# Side-chain chemistry at a helical site on a SiaC family protein

A binder for this site has to cover exposed isoleucine, leucine and tyrosine side chains while accommodating the lysines, glutamine and histidine among them. Burying the nonpolar surface is favorable, but any polar group buried with it needs a partner to replace water. The mostly helical site belongs to a SiaC family regulatory phosphoprotein domain-containing protein from Bacteroidota.

Target sequence: MSPTKNTPEILLNPEGIIRIRGRSIHENVIVFFAPVEDWITQYIINPASVTCVDMNLEYCNSASAKVLIHVLQKITYVSLKNKKFIFNWYYEDGDDDILERGEYFAAILDVPFNFIKIS

Starting binder, a 93-residue minibinder: SFDRLVDRLLDPDGPMGPLRFSRRQAEEIASRLSSADSYEEIFAVGRELIERAMRVGLSEDEAQNRAIRIVEAAPSSEGFRERRARAALRRAN

Predicted starting complex, target first:
């Protein structure tokens, strides 16, 4: 999915590459993410050996945060298929708000994130 | 809800239909999912469902898919996420 000013770019690859980049401030966030959730529901039936999720967000409002947590939770169910997942959270140096958002997601999901500083 | 999850576990056309759970078995599983406070507890139930499904002859892949349908539909998922959100806020403070 290509980004707009208010929605992120989303790559969904059945070989286990999922990328979410940009801003998520759209008012209809549930409608925007519905096809992503549907894709993941089918993907976890026969997932790749390692599912790598790269998250590089400039901003993420509260509604988007709730939906994104739900999406990530679904991905964790690859563990019941004896497959692995890796969550990578990208943040720019000095952007404490984005870093703290990622730490919050990791705490909610109770799974480790790799926090990757860029620039 | 608990009652909806029990009904889903007992449904002969549902994900666990081939296992033919008694009401007591379905209630025990639903209770564990409804009261879970961590993802590890939910996954433990999921792994047990997989083991039981394979014991009655389902393939590993089919058992895994059916267990996922039960644990992801558990009513405690929303309550669980709310409790985890509160805990994360306390850690941030």
């Amino acid at each position: 999915m290509s980004p707009t000013k208010n929605t992120p770019e989303i790559l969904l690859n059945p070989e286990g590459i999922i990328r979410i980049r940009g801003r998520s401030i759209h008012e209809n966030v549930i409608v925007f993410f519905a096809p992503v959730e549907d894709w993941i529901t089918q993907y976890i039936i026969n997932p790749a050996s390692v599912t790598c999720v790269d998250m590089n967000l400039e901003y993420c409002n509260s509604a988007s945060a709730k939906v994104l947590i739900h999406v990530l939770q679904k991905i964790t169910y690859v563990s019941l298929k004896n497959k692995k997942f890796i969550f990578n959270w990208y943040y720019e140096d000095g952007d404490d708000d984005i870093l703290e958002r990622g730490e919050y997601f990791a705490a909610i999901l109770d799974v480790p994130f790799n926090f990757i500083k860029i620039s | 809800s608990f009652d909806r999850l029990v009904d889903r576990l007992l449904d002969p056309d549902g994900p666990m239909g081939p296992l033919r759970f008694s009401r007591r078995q379905a209630e025990e599983i639903a209770s564990r999912l409804s009261s879970a406070d961590s993802y590890e507890e939910i996954f433990a139930v999921g792994r047990e469902l997989i083991e039981r499904a394979m014991r009655v002859g389902l393939s590993e892949d089919e058992a895994q898919n059916r267990a996922i349908r039960i644990v992801e539909a558990a009513p405690s998922s929303e309550g669980f996420r709310e409790r985890r959100a509160r805990a994360a806020l306390r850690r941030a403070n």

All structures and binding outcomes here are computed, and none is measured. Each design is compared with the parent sequence, the best binder up to that point, and its mutations are carried forward only where stated. Mutations always refer to the binder, which meets the target through helices 3, 4 and 5.

## The surface around target L80 and K81

Design 1 combines R47Q and V71R. R47 in helix 3 grazes target S79, L80 and N82, while V71 in helix 4 packs on target Y77. The design is predicted to bind far more weakly, and no reliable complex emerges. A long, charged side chain may fit poorly in the valine's place, although the two mutations cannot be separated.

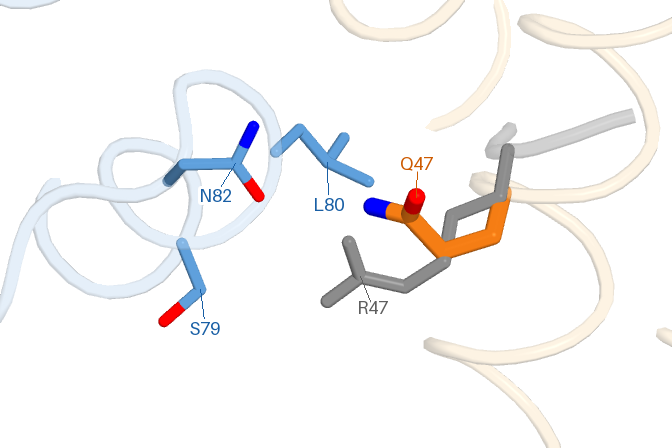
R47Q beside target S79, L80 and N82, with the old side chain gray, the new one orange and target residues blue. Throughout, dashed lines are the polar contacts of just the one model drawn; the text follows the consensus of the predictions, so the two can differ.

Design 2 carries R47A, N65Q, R69D and L89V. R47 lies at the margin, N65 touches target I45 and hydrogen-bonds to target K81, R69 has no stable partner, and L89 rests on target Y104. The mutations are predicted to be strongly deleterious. The binding mode is too uncertain to reveal a cause.

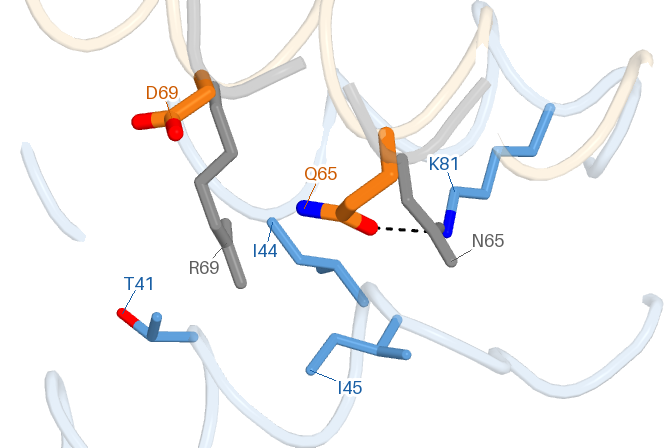
N65Q and R69D with target T41, I44, I45 and K81.

Design 3 introduces R8A, F43M, N65E and R81Q. R8 in helix 1 makes no lasting contact, F43 in helix 3 packs on target Y77 and L80, N65 meets target I45 and K81, and R81 in helix 5 hydrogen-bonds to target Q73. The modelled interface improves, and this becomes the parent sequence. M43 and Q81 keep their predecessors' partners, E65 keeps only I45, and binder Y39 gains contacts with target T76 and D110. Flexible methionine may let helix 3 settle differently, but no mutation can be credited individually.

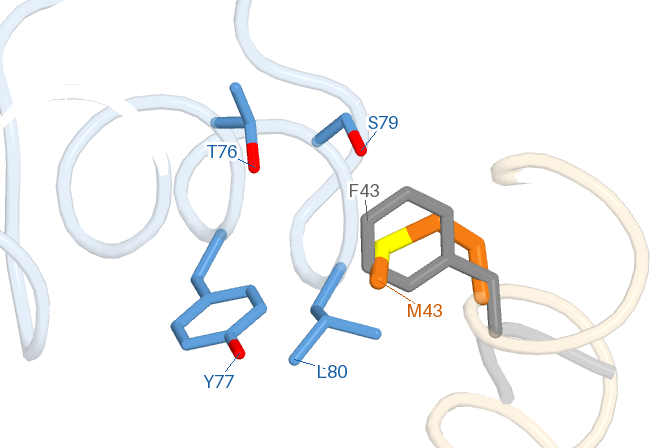
F43M with target T76, Y77, S79 and L80.

Design 4 is the reversion E65N, at a helix 4 glutamate that packs on target I45. It is predicted to bind more tightly and becomes the parent sequence. N65 recovers the hydrogen bond to target K81, although binder R47 loses one to the backbone of target S79. The short amide apparently meets the lysine better than the longer acid, despite lacking a complementary charge.

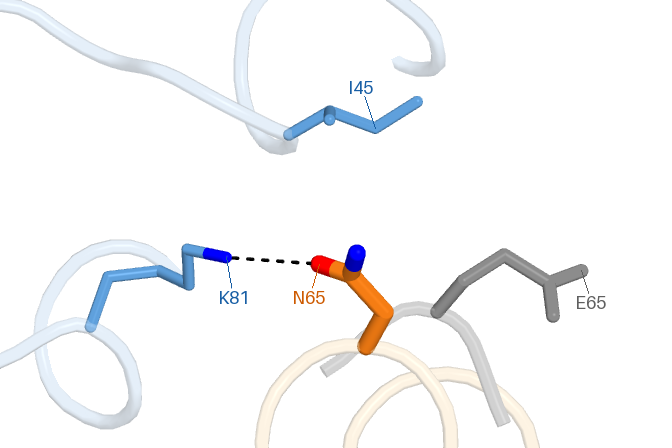
E65N with target I45 and K81.

Design 5 makes E72D in helix 4, where the glutamate forms a salt bridge with target K74 and packs on target Y77. The change is predicted to be neutral and is not retained. Aspartate keeps both interactions, suggesting that a shorter acid suffices in this setting.

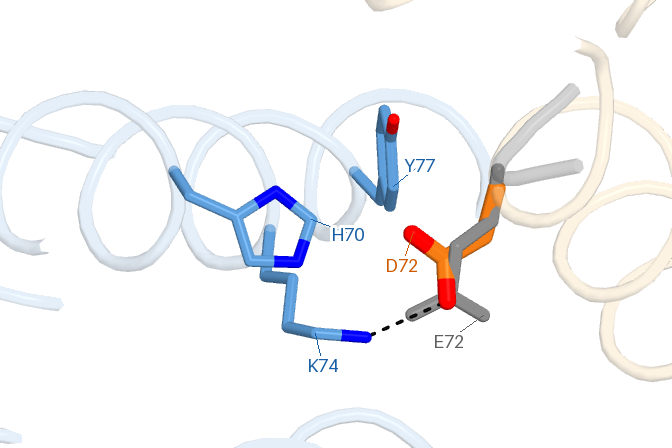
E72D with target H70, K74 and Y77.

## Helix 3 against target T76, Y77 and L80

Design 6 applies M43F alone, replacing the methionine that lies on target Y77 and L80. It is expected to reduce affinity sharply. The ring keeps both partners and adds target T76, while binder Y39 loses its backbone hydrogen bond and packing at T76 and shifts toward target Q73 and L109. The rigid ring may force an arrangement that this parent accommodates poorly.

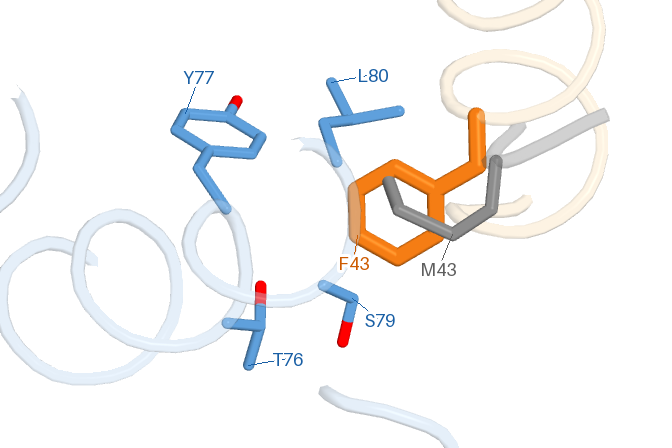
M43F with target T76, Y77, S79 and L80.

Design 7 pairs M43F, again at the Y77 and L80 contact, with E62D, at a helix 4 position with no regular target partner. The modelled interface deteriorates markedly. F43 and Y39 behave much as in design 6, and D62 remains unengaged, offering no evident compensation.

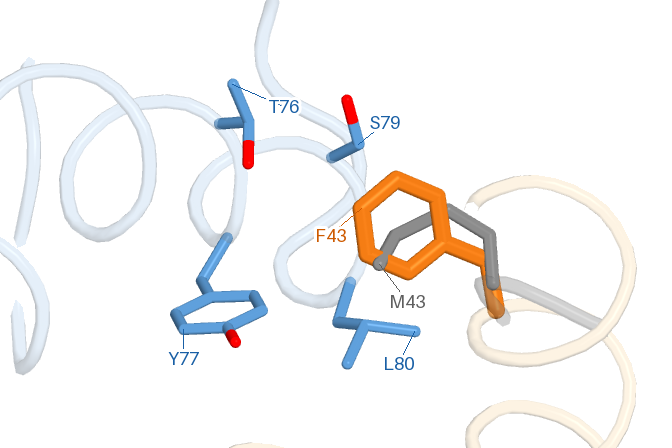
M43F from design 7, with target T76, Y77, S79 and L80.

Design 8 pairs the same M43F with P75A, at a helix 4 proline that has no persistent target contact. The combination is predicted to be beneficial and becomes the parent sequence. F43 again covers target T76, Y77 and L80, A75 lightly touches target Q73 and Y77, and binder Y39 now hydrogen-bonds to Q73.

Only P75A distinguishes this design from design 6, so it accounts for the difference between them. Alanine restores the backbone NH that proline lacks, which may let helix 4 adopt a shape compatible with F43.

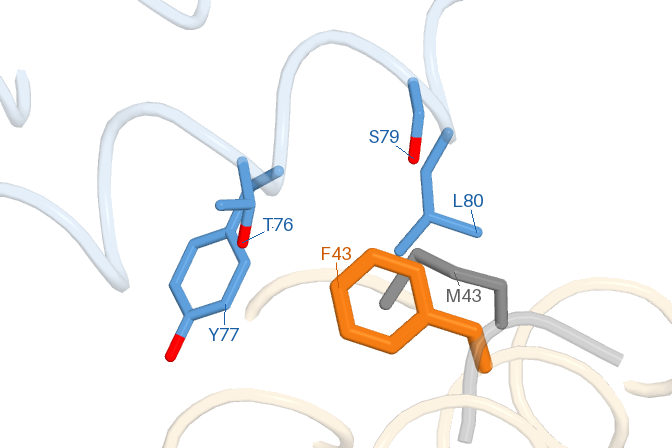
M43F from design 8, with target T76, Y77, S79 and L80.

## The polar groups near target Q73 and the edge at I108

Design 9 combines E72Q and R84Q. E72 now hydrogen-bonds to target H70, Q73 and Y77, while R84 in helix 5 packs on target I108 and bonds to the backbone of A107 and I108. Predicted binding is much weaker. Q72 retains only packing on Y77, and Q84 only the I108 backbone bond. The amides seem unable to reproduce the charged groups' hydrogen bonding, though either mutation could dominate.

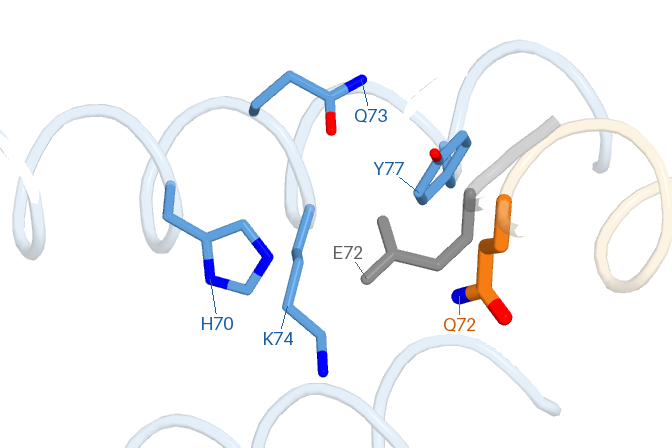
E72Q with target H70, Q73, K74 and Y77.

In design 10, F43Y adds a hydroxyl to the ring that covers target T76, Y77 and L80. Expected affinity is essentially unchanged, and the parent sequence stands. Y43 gains a hydrogen bond to T76 but loses L80, plausibly an even exchange.

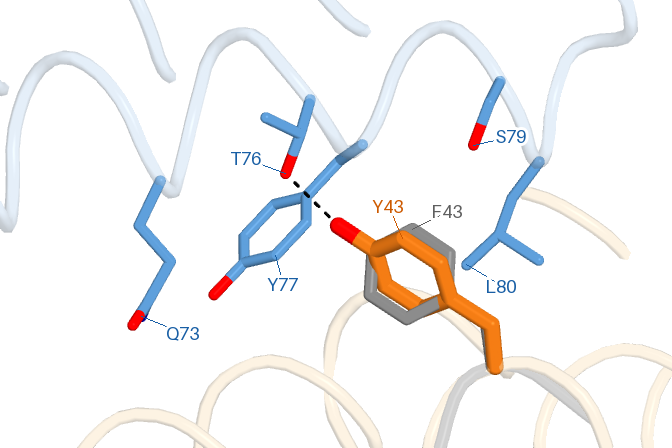
F43Y with target Q73, T76, Y77, S79 and L80.

Design 11 alters helix 4 with D61Q, N65K, E72D and A75G. D61 forms a salt bridge with target K81, N65 hydrogen-bonds to the same lysine, E72 bonds to target H70, Q73 and Y77, and A75 sits near the last two. The set is predicted to be highly deleterious. Positions 61 and 65 lose their bonds to K81, D72 no longer bonds to Q73, and binder I50 and I68 leave target L80. A positive charge near K81 and a helix-loosening glycine may both contribute.

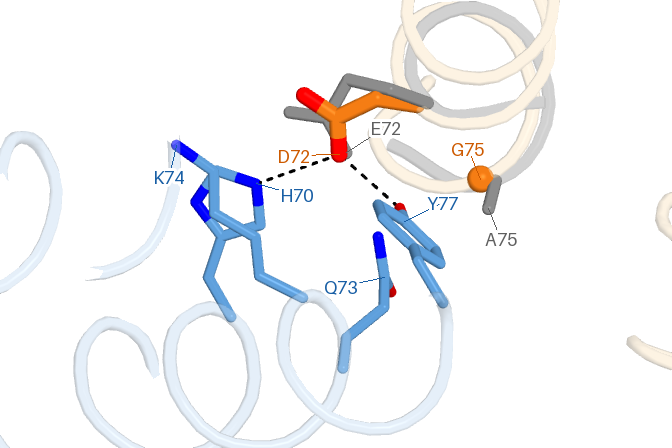
E72D and A75G with target H70, Q73, K74 and Y77.

Design 12 contains Y39R and R84F. Y39 in helix 3 bonds to target Q73 and packs on L109, and R84 engages the target backbone at A107 and I108. The design is predicted to bind more weakly. R39 keeps Q73 and adds bonds to target L109 and D110. F84 packs on I108 and D110 but cannot donate side-chain hydrogen bonds, a loss that may outweigh the gains.

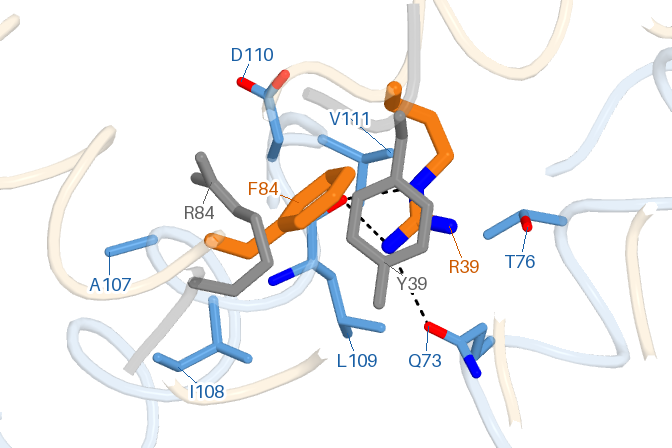
Y39R and R84F with target Q73, T76, A107, I108, L109, D110 and V111.

## The nonpolar center and its flanks

Design 13 makes V71F, at the helix 4 valine packed on target Y77 and L80. The modelled interface deteriorates severely. F71 keeps both partners and adds a backbone hydrogen bond to Y77, but binder Y39 loses target Q73 and L109. The ring is probably too large and displaces the binder.

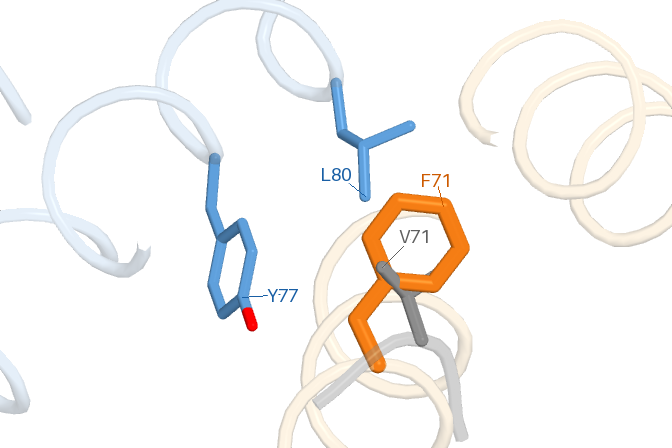
V71F with target Y77 and L80.

Design 14 brings together F43R, D61E, Q64I and A88L. F43 covers target T76, Y77 and L80, D61 and Q64 meet target K81, and A88 in helix 5 fits against target Y104, A107 and I108. These changes are expected to reduce affinity greatly. R43 loses L80, L88 loses Y104, and although I64 still touches K81, neither E61 nor N65 bonds to it. Because Y43 gives up L80 without penalty, the likelier causes are the new charge at 43, the added bulk at 88 or the disrupted K81 contacts.

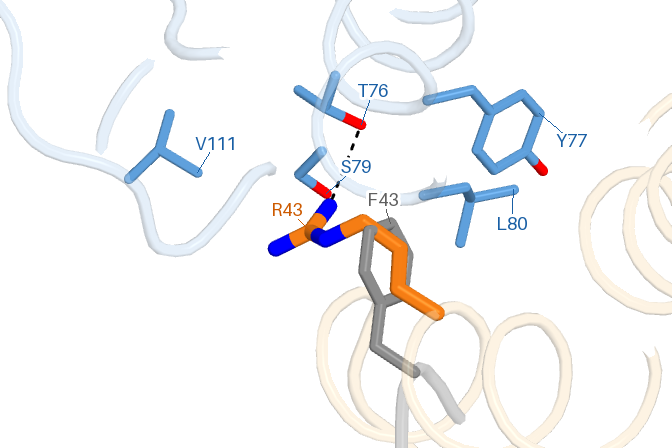
F43R with target T76, Y77, S79, L80 and V111.

Design 15 comprises D61E, I68V, V71L and A88Q. D61 pairs with target K81, I68 packs on target Y77, L80 and K81, V71 shares Y77 and L80, and A88 sits against target Y104, A107 and I108. Much weaker binding is predicted. E61 again forms no salt bridge, V68 trades Y77 and K81 for target I44, L71 keeps its partners, and Q88 bonds to the A107 backbone but leaves Y104. Side-chain size may matter even where the chemistry is conserved.

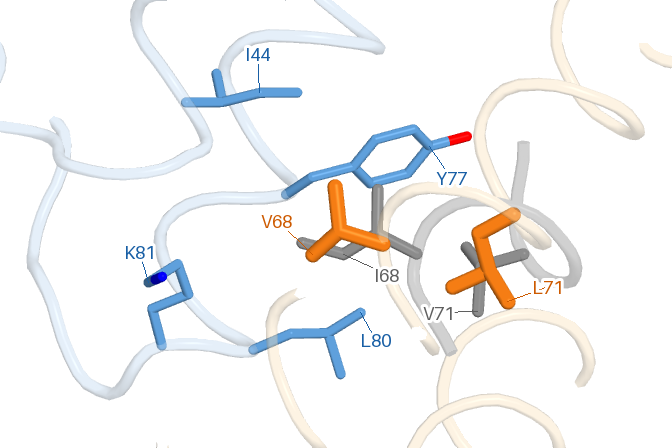
I68V and V71L with target I44, Y77, L80 and K81.

Design 16 carries D61P, I68F, E72Y and Q81K. The original residues supply the salt bridge to target K81, packing on target Y77, L80 and K81, hydrogen bonds to target H70, Q73 and Y77, and a further bond to Q73, respectively. The combination is predicted to be severely deleterious, with no dependable bound arrangement. The new rings could crowd helix 4 against the target, but there are no reliable contacts to confirm this.

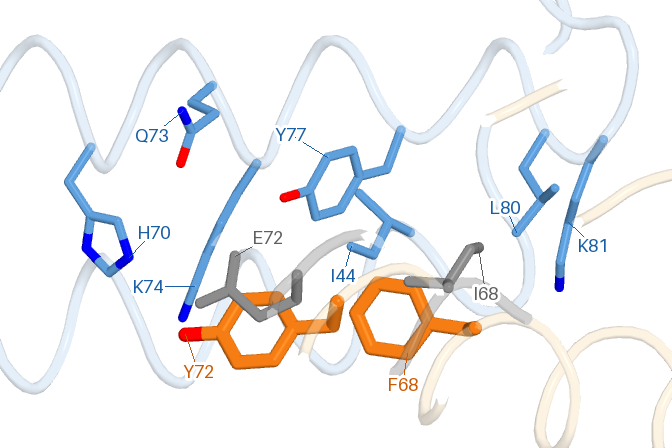
I68F and E72Y with target I44, H70, Q73, K74, Y77, L80 and K81.

Design 17 introduces R47E, R84E, A85V and R91L. R84 bonds to the target backbone at A107 and I108, while R47 brushes target L80, A85 target Y104 and I108, and R91 target A107 and D110. The modelled interface deteriorates substantially. E47 stays marginal, L91 disengages, and E84 and V85 simply pack on I108. Glutamate cannot donate to backbone carbonyls and may be repelled by target D110. Binder E72 also exchanges its hydrogen bonds for a salt bridge with target K74.

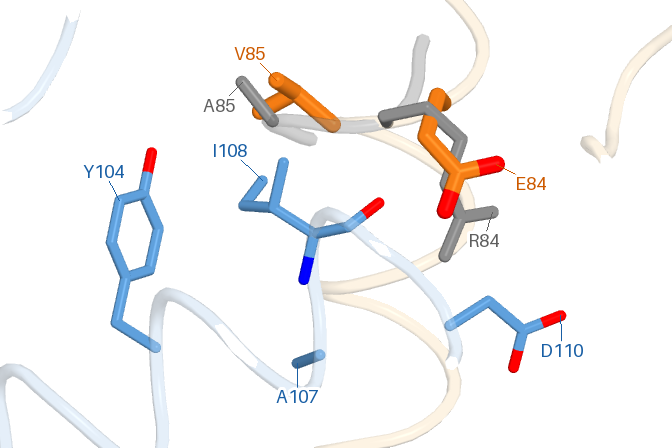
R84E and A85V with target Y104, A107, I108 and D110.

Design 18 joins V71M, at the contact with target Y77 and L80, to E72V, at the acid bonded to target H70, Q73 and Y77. It is predicted to bind far more weakly. M71 keeps the valine's partners, but V72 only packs on Y77, and binder S76 loses its bonds to H70 and Q73. Polar target groups are probably left unsatisfied, and the larger residue at 71 may add strain.

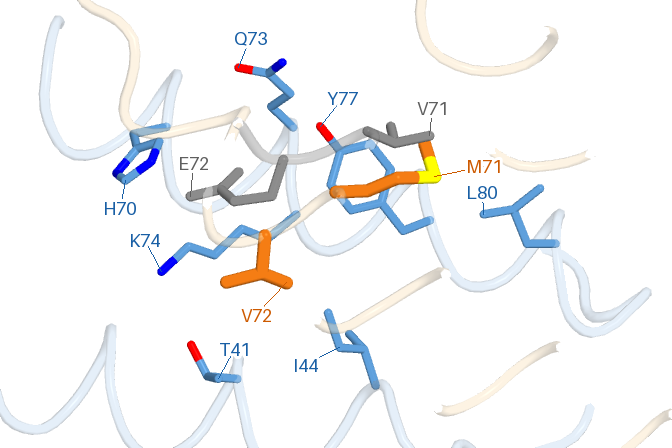
E72V and V71M with target T41, I44, H70, Q73, K74, Y77 and L80.

Design 19 combines Y39L and I68F. Y39 contacts target Q73 and L109, and I68 lies on target Y77, L80 and K81. The pair is expected to reduce affinity considerably. L39 keeps only packing on Q73, F68 gains target I44 but leaves L80 and K81, and the salt bridge from binder D61 disappears. Both the missing hydroxyl and the bulkier residue at 68 are plausible causes.

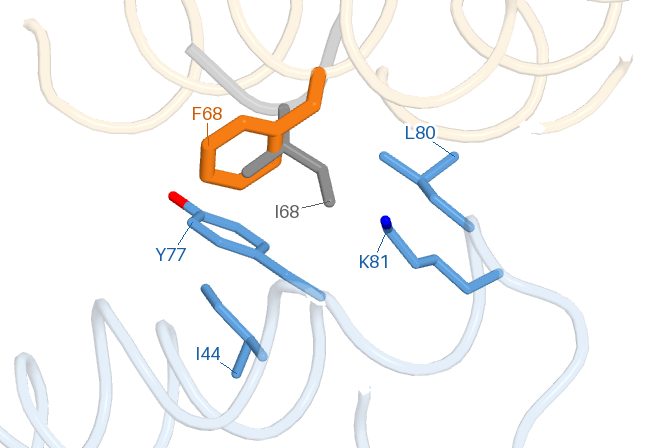
I68F with target I44, Y77, L80 and K81.

## What the target asks of a binder

The best sequence overall is design 8, which is predicted to bind far more tightly than the start, with a confidently modelled interface. Positions 43 and 65 have returned to their original residues, leaving R8A, P75A and R81Q as the net mutations.

Final sequence: SFDRLVDALLDPDGPMGPLRFSRRQAEEIASRLSSADSYEEIFAVGRELIERAMRVGLSEDEAQNRAIRIVEAAASSEGFQERRARAALRRAN

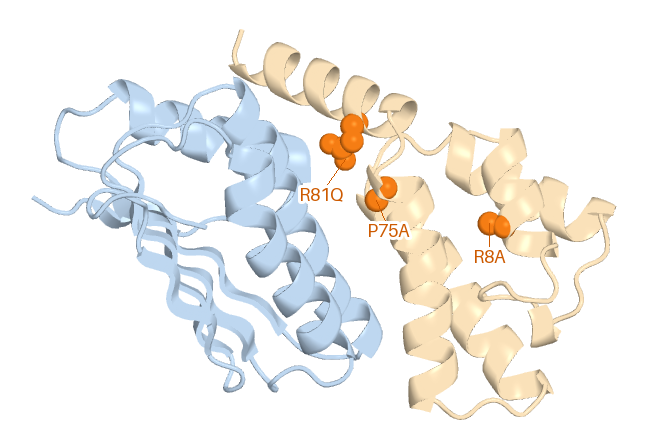
The whole final complex, with the target pale blue, the binder pale orange and side chains that differ from the start as orange spheres.

The predictions favor a closely fitted nonpolar center, with binder F43, I50, I68 and V71 covering target L80 and, apart from I50, Y77. Position 43 accepts phenylalanine or tyrosine with alanine at 75, whereas methionine is preferred with proline there. Valine suits 71, since every design with a larger residue fares much worse, although only phenylalanine is examined alone. In helix 5, the small A88 and the nonpolar L89 cover target Y104.

Around this center, the predictions favor polar groups of the right reach. Binder D61 and N65 hold target K81, an acid at 72 and S76 serve target H70 and Q73, Y39 and Q81 also bond to Q73, and R84 donates to the target backbone at A107 and I108. The models argue against added bulk at 68, 71 or 88, lengthening 61 or 65, and removing the acid at 72 or the arginine at 84, though most of this evidence comes from combined mutations.